# Editing a minibinder against an ArsR-type protein

The target is an HTH arsR-type domain-containing protein from Methanomicrobia.

Target sequence: MAHIEKVVKALNSETRRKILRILAEEPKTVKEVAETLRKSYSINLEYRESVFKALERLVEAELVEKHHEKGRGVVYKLKKKEIIVDLTEEEVR

Starting binder: LSPMAKRILADLDRWKVEIRSGELSASEAYQKNIEIQKNDFTLEEFRAVDAKIRQVIAVIRANQ

Predicted starting complex, target first:
């Protein structure tokens, strides 16, 4: 279970929410996420490092997971499509 | 572990030191981590490399 504060902070970004929508369609590399943000959302992040930082924040919040695919490298995949907030424990599952 | 994975793991350890000393910038360190993602790793190698990538990110954030 992820800490509620970490999940809330991860979701408090329009760009990170759009990344989640992108990954809901299919798993993607950093490069592919950056390309989709540019083409589909008119978001041109100056460096892939900004996309990488956003993806890693989503991984830390346990909303996204990383896999390795031979010949493709590191691929990010949506880990869950919905979250449940436990108000008594202040946890997200 | 392959020679390539051993070299990458050593690089990641060194980069944590260089970030703390100021010899390596946050931007340079992020770019290096992204380039590592392109390599073909076994599952064991990927897990070890990913753990150190997370350590590098933590060092970057602590140094800001």
């Amino acid at each position: 279970m992820a800490h509620i504060e970490k999940v809330v902070k991860a979701l408090n970004s329009e760009t990170r929410r759009k990344i989640l929508r992108i990954l809901a369609e299919e798993p993607k590399t950093v490069k592919e996420v950056a390309e989709t943000l540019r083409k589909s959302y008119s978001i041109n992040l100056e460096y892939r490092e900004s996309v990488f930082k956003a993806l890693e924040r989503l991984v830390e919040a346990e909303l996204v997971e990383k896999h390795h695919e031979k010949g493709r490298g590191v691929v990010y995949k949506l880990k869950k499509k919905e979250i449940i907030v436990d108000l008594t424990e202040e946890e997200v599952r | 572990l392959s020679p390539m994975a051993k070299r990458i793991l050593a690089d990641l350890d060194r980069w944590k030191v260089e970030i703390r000393s100021g010899e390596l910038s946050a931007s340079e360190a992020y770019q290096k981590n992204i380039e590592i993602q392109k390599n073909d790793f076994t599952l064991e190698e990927f897990r070890a490399v990913d753990a150190k990538i997370r350590q590098v990110i933590a060092v970057i954030r602590a140094n800001q």

All structures and binding effects here are computed rather than measured, so experiments could tell a different story.

1. What happens on changing the binder's Phe46 to Met, in helix 3? Result: The edit is predicted to strongly destabilize the complex. Phe46 rests against the target's Lys66, His67, His68 and Val74, and the candidate has no reliable bound position. A flexible chain probably covers this strand surface less well than a broad ring.

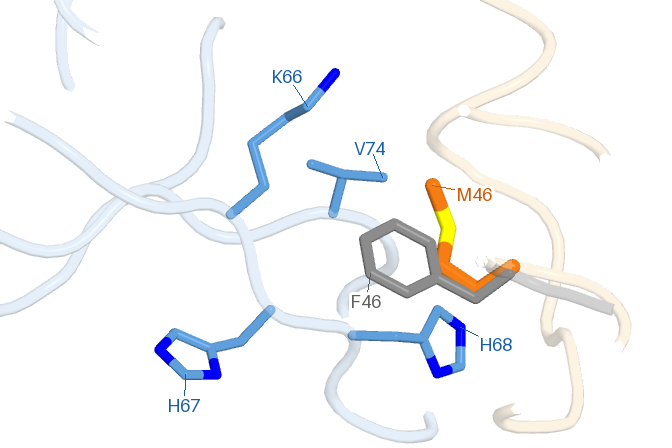
Phe46 to Met, with the old side chain gray, the new one orange, and target Lys66, His67, His68 and Val74 blue. Dashes in these pictures mark polar contacts in a single prediction; the text goes by what most predictions agree on, which may be fewer bonds.

2. What about reversing a charge in the binder's loop, Asp40 to Lys? Result: This is computed to be highly unfavorable. Asp40 touches target Lys70 and hydrogen-bonds to the backbone of target Gly71. Lysine leaves the docking uncertain, perhaps because it cannot accept that bond and repels Lys70.

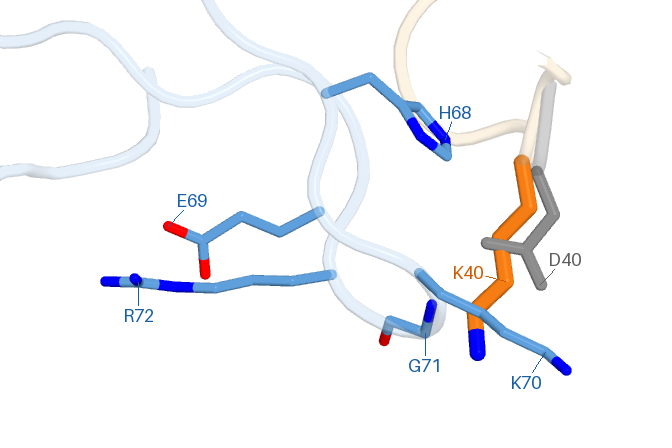
Asp40 to Lys, overlaid on the earlier pose beside target Lys70, Gly71 and Arg72.

3. How does Gln37 to Leu fare in the binder's helix 2? Result: A large destabilization is predicted. Gln37 contacts target Phe52 and Val74, pairs backbones with Val74 and hydrogen-bonds to target Tyr76. Leucine has no polar tip, which may be why no dependable complex emerges.

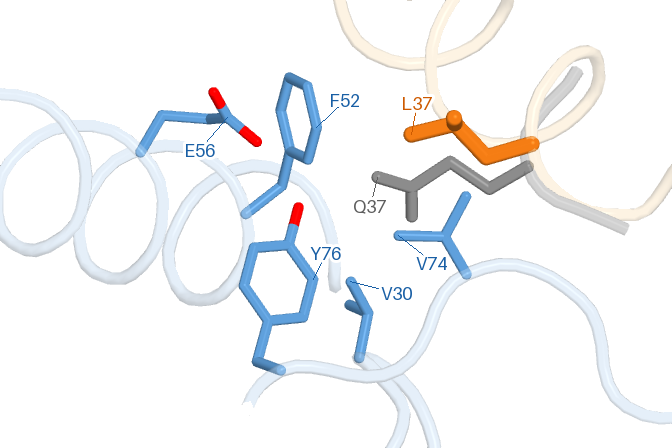
Gln37 to Leu on the earlier pose, near target Phe52, Val74 and Tyr76.

4. What does Phe41 to Glu do in the binder's loop? Result: It is computed to be very unfavorable. Phe41 lies against target His68 and also makes a backbone hydrogen bond to it. Glutamate could keep the bond, so the candidate's uncertain placement suggests that the ring matters.

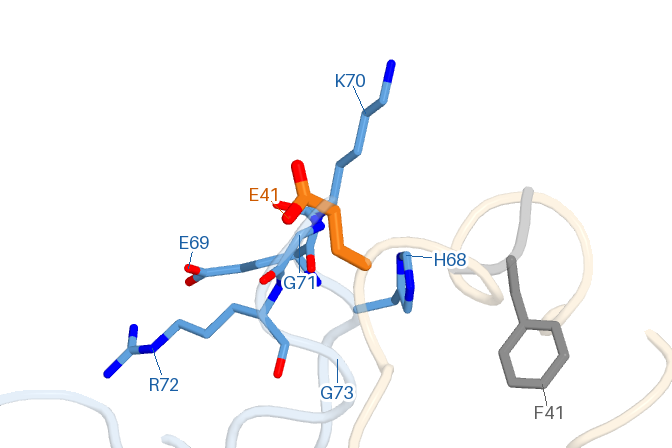
Phe41 to Glu on the earlier pose, alongside target His68 through Gly73.

5. And Ile57 to His, in the binder's helix 3? Result: The edit is predicted to destabilize the complex severely. Ile57 nestles against target Phe52 and Glu56, whereas the candidate finds no convincing fit. A polar ring may suit this spot less than a branched hydrocarbon does.

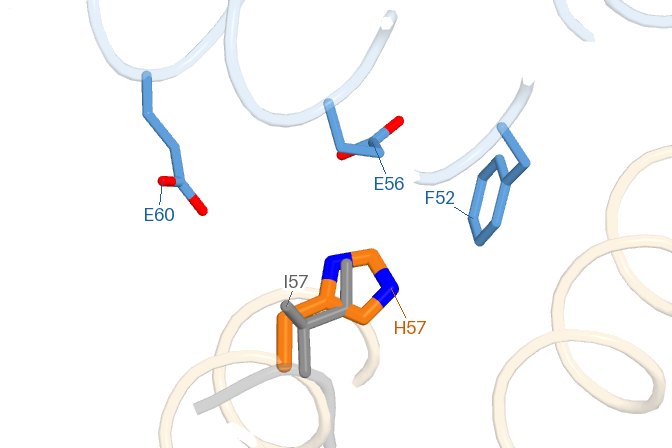
Ile57 to His, with target Phe52, Glu56 and Glu60.

6. What comes of pairing Leu12 to Met with Trp15 to Tyr in the binder's helix 1? Result: The pair is computed to be highly favorable, and both edits carry forward. Neither position consistently touches the target, before or after, but binder Gln37 gains a hydrogen bond to target Lys66, and binder Asp50 now presses against that lysine. The helices may settle differently, though neither edit can be credited alone.

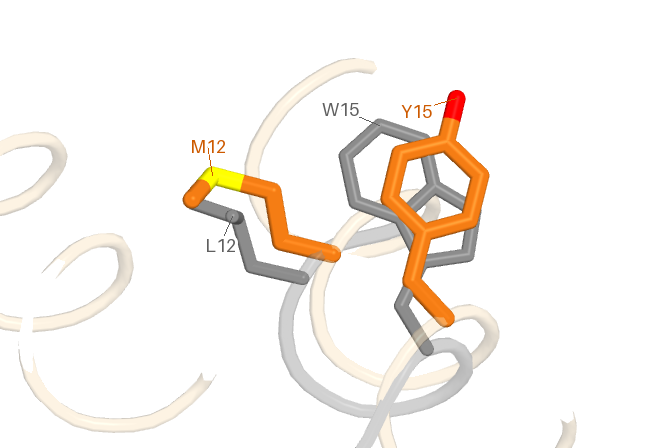
Leu12 to Met and Trp15 to Tyr, with no target residue near enough to draw.

7. What if a side chain in the binder's helix 2 is shortened, Gln31 to Asn? Result: This is predicted to stabilize the complex, and the candidate becomes the best design so far. Gln31 only grazes target Glu49, while Asn31 hydrogen-bonds to both Glu49 and its neighbor Arg48. Binder Glu35 also gains a salt bridge to Arg48, so the shorter amide may help position that arginine.

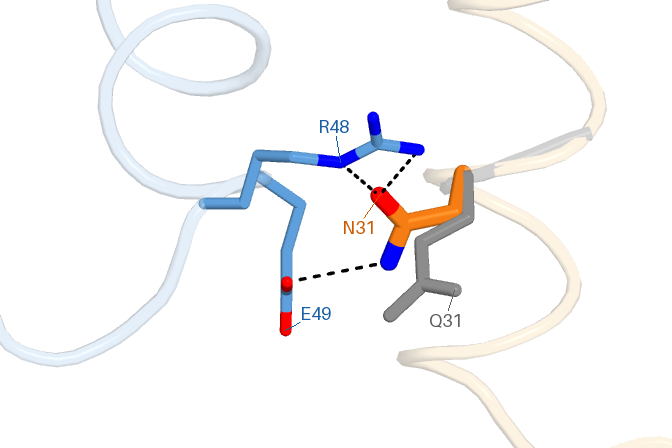
Gln31 to Asn, with target Arg48 and Glu49.

8. How does the binder respond to Ser27 to Gln in helix 2 plus Asp40 to Leu in the loop? Result: Together they are computed to be strongly unfavorable. Ser27 hydrogen-bonds to target Glu49, and Asp40 to target Gly71. With both replaced, the binder cannot be placed reliably. Losing aspartate may be enough, as candidate 2 suggests, but the effects are not separated.

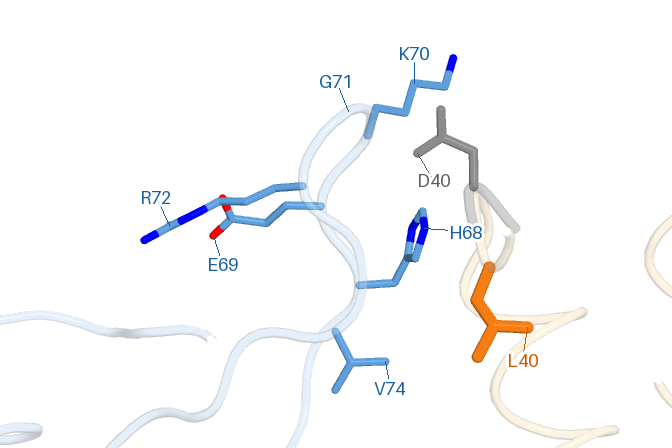
Asp40 to Leu on the earlier pose, near target Lys70, Gly71 and Arg72.

9. What follows from Glu35 to His in the binder's helix 2? Result: The complex is predicted to be greatly destabilized. The salt bridge to target Arg48 disappears, and histidine finds no lasting partner. The contacts with target Lys66 gained in candidate 6 go too. A negative charge here seems to matter.

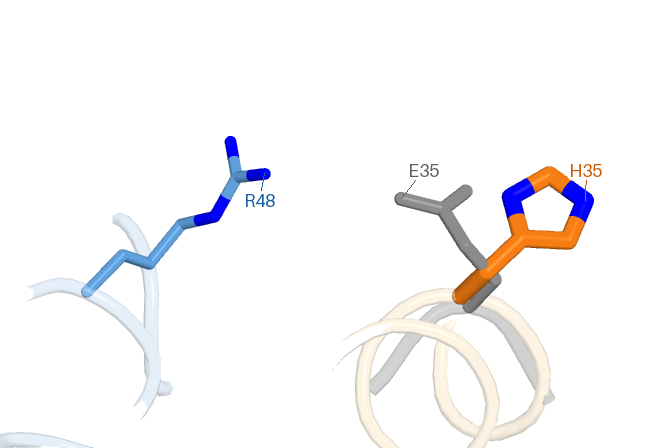
Glu35 to His, beside target Arg48.

10. What does trimming the binder's Gln37 to Asn do? Result: The edit is computed to be very unfavorable. In the best design so far, Gln37 hydrogen-bonds to target Lys66 and Tyr76. Asparagine keeps the amide yet yields no trustworthy docking, which suggests that reach matters as well as polarity.

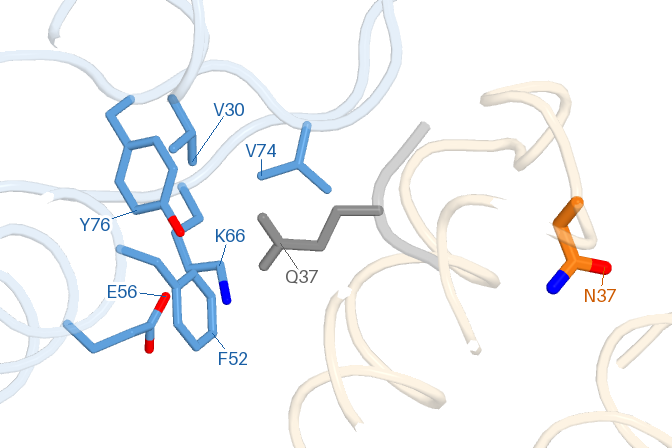
Gln37 to Asn on the earlier pose, among target Lys66, Val74 and Tyr76.

11. How about the binder's Lys16 to Met in helix 1, with Tyr30 to Arg in helix 2? Result: These edits are predicted to sharply destabilize the complex. Lys16 has no regular target partner, but Tyr30 lies across target Glu49, Phe52 and Lys53. Losing that ring is a plausible, though unisolated, cause of the candidate's poorly defined placement.

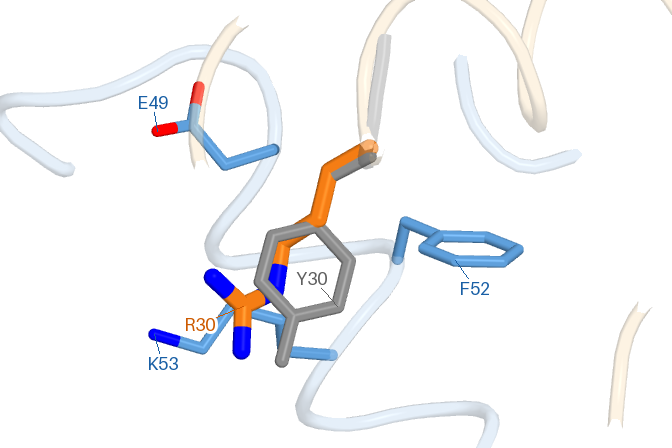
Tyr30 to Arg on the earlier pose, with target Glu49, Phe52 and Lys53.

12. What is the effect of Lys32 to Leu in the binder's helix 2? Result: It is computed to be highly unfavorable. Lys32 makes no persistent contact with the target, yet the candidate lacks a clear binding position. The contacts do not explain this outcome.

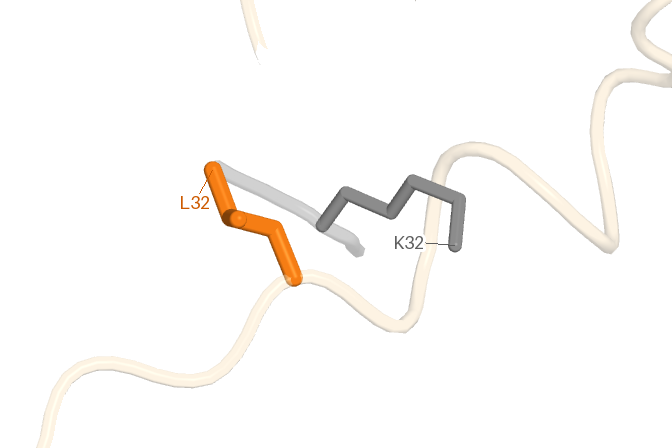
Lys32 to Leu on the earlier pose, with no target residue close enough to show.

13. What if the binder takes both Gln37 to Trp and Phe41 to Leu? Result: Strong destabilization is predicted. The edits remove the amide that reaches target Lys66 and Tyr76 and the ring that meets target His68, and no credible arrangement appears. Both positions have been sensitive alone, so either could be responsible.

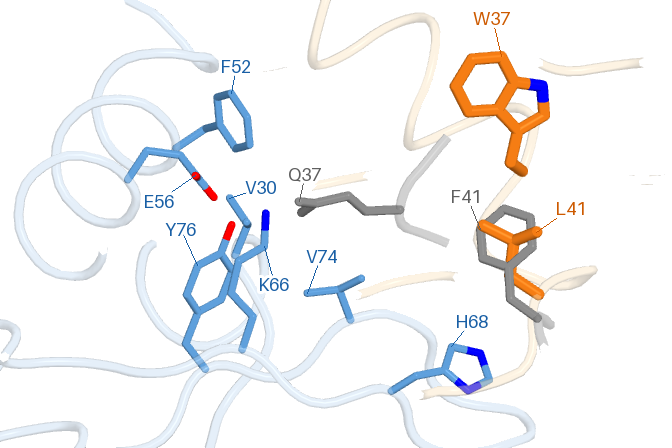
Gln37 to Trp and Phe41 to Leu on the earlier pose, near target Lys66, His68, Val74 and Tyr76.

14. How does changing the binder's Asn31 to Ser turn out? Result: This is computed to be unfavorable. Serine still hydrogen-bonds to target Arg48 but merely leans on target Glu49. Asparagine's advantage probably lies in bonding to both.

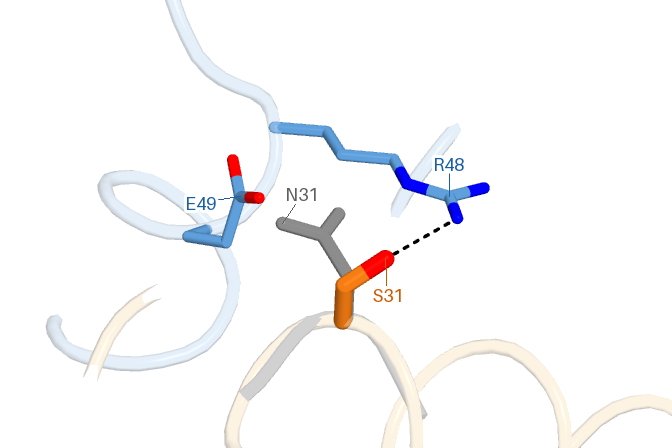
Asn31 to Ser, with target Arg48 and Glu49.

15. What about the binder's Asn31 to Asp, together with Arg61 to Leu in helix 3? Result: The combination is predicted to greatly destabilize the complex. Asp31 forms a salt bridge with target Arg48 but drops the bond to target Glu49. Leu61 gives up a salt bridge with target Glu60 and meets Glu49 and Lys53 instead. The binder shifts, taking its Tyr30 off target Phe52 and Lys53, and the new contacts apparently cannot compensate.

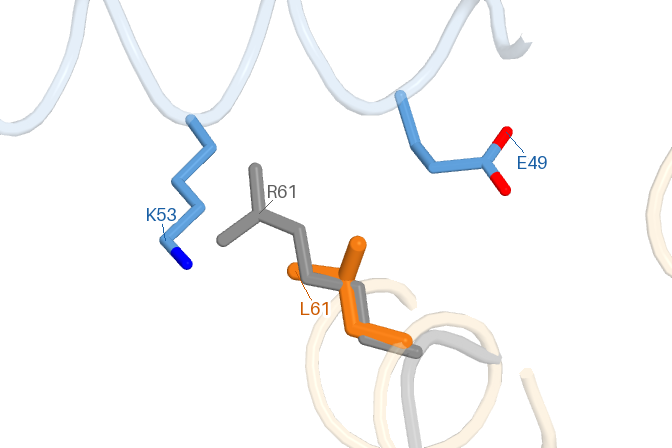
Arg61 to Leu, with the old binder overlaid on the new pose beside target Glu49 and Lys53.

16. Where do Tyr30 to Glu and the loop edit Asn39 to Thr leave the binder? Result: They are computed to be strongly unfavorable. Glu30 trades the ring's contacts with target Glu49, Phe52 and Lys53 for a hydrogen bond to target Ser50. Thr39 only brushes target His68, losing a backbone hydrogen bond, and binder Asn31 loses both of its bonds to the target. Either edit may contribute.

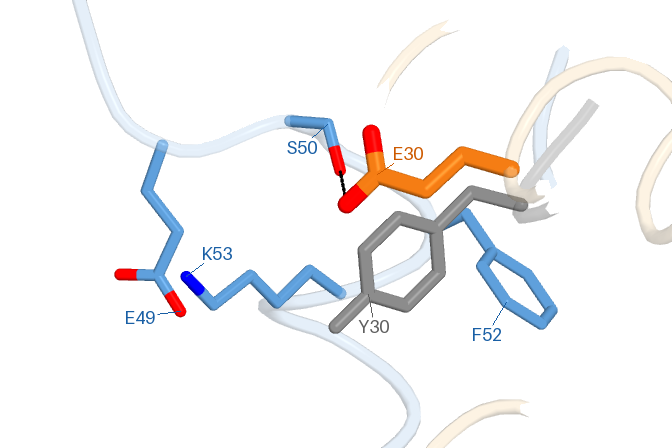
Tyr30 to Glu, with target Glu49, Ser50, Phe52 and Lys53.

17. What does Asn33 to Leu do in the binder's helix 2? Result: The edit is predicted to stabilize the complex and is kept. Both side chains sit against target Phe52, but nonpolar leucine is probably the better match for an aromatic ring.

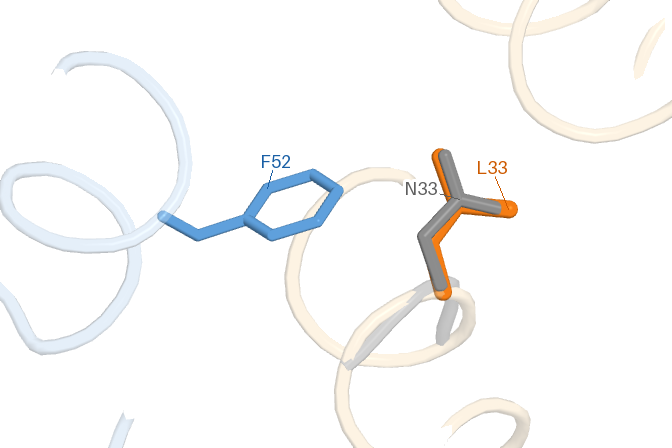
Asn33 to Leu, beside target Phe52.

The best design overall is candidate 17, which carries Leu12 to Met, Trp15 to Tyr, Gln31 to Asn and Asn33 to Leu. It is computed to be far more favorable than the start, and its interface is predicted with confidence.

Final binder: LSPMAKRILADMDRYKVEIRSGELSASEAYNKLIEIQKNDFTLEEFRAVDAKIRQVIAVIRANQ

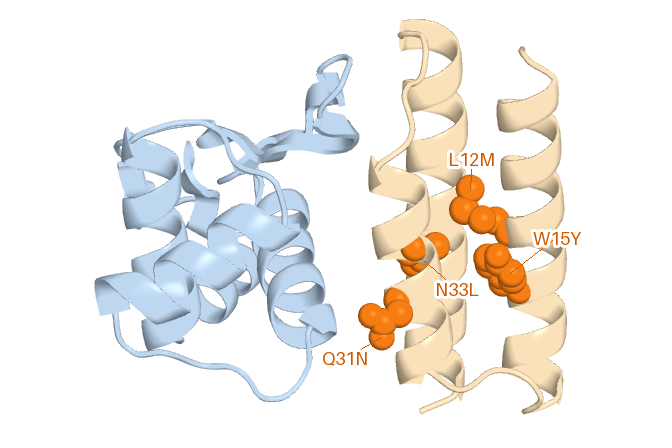
The final complex, with the target pale blue, the binder pale orange and side chains that differ from the start as orange spheres.

The predictions favor a binder that covers target Phe52 with aromatic or nonpolar side chains: Tyr30, Leu33, Ile57 and the untested Ile34. Along the target's strands and loop, they favor rings at binder positions 41 and 46, aspartate at 40, and a glutamine at 37 that reaches target Lys66 and Tyr76. Near target Arg48 and Glu49, they prefer binder Asn31, which bonds to both, and Glu35, which pairs with the arginine.

The predictions argue against removing those rings, shortening Gln37 or making it nonpolar, and giving up the acids at 35 and 40. Binder positions outside the interface count too: Met12 and Tyr15 are favored as a pair, and lysine is strongly preferred to leucine at 32.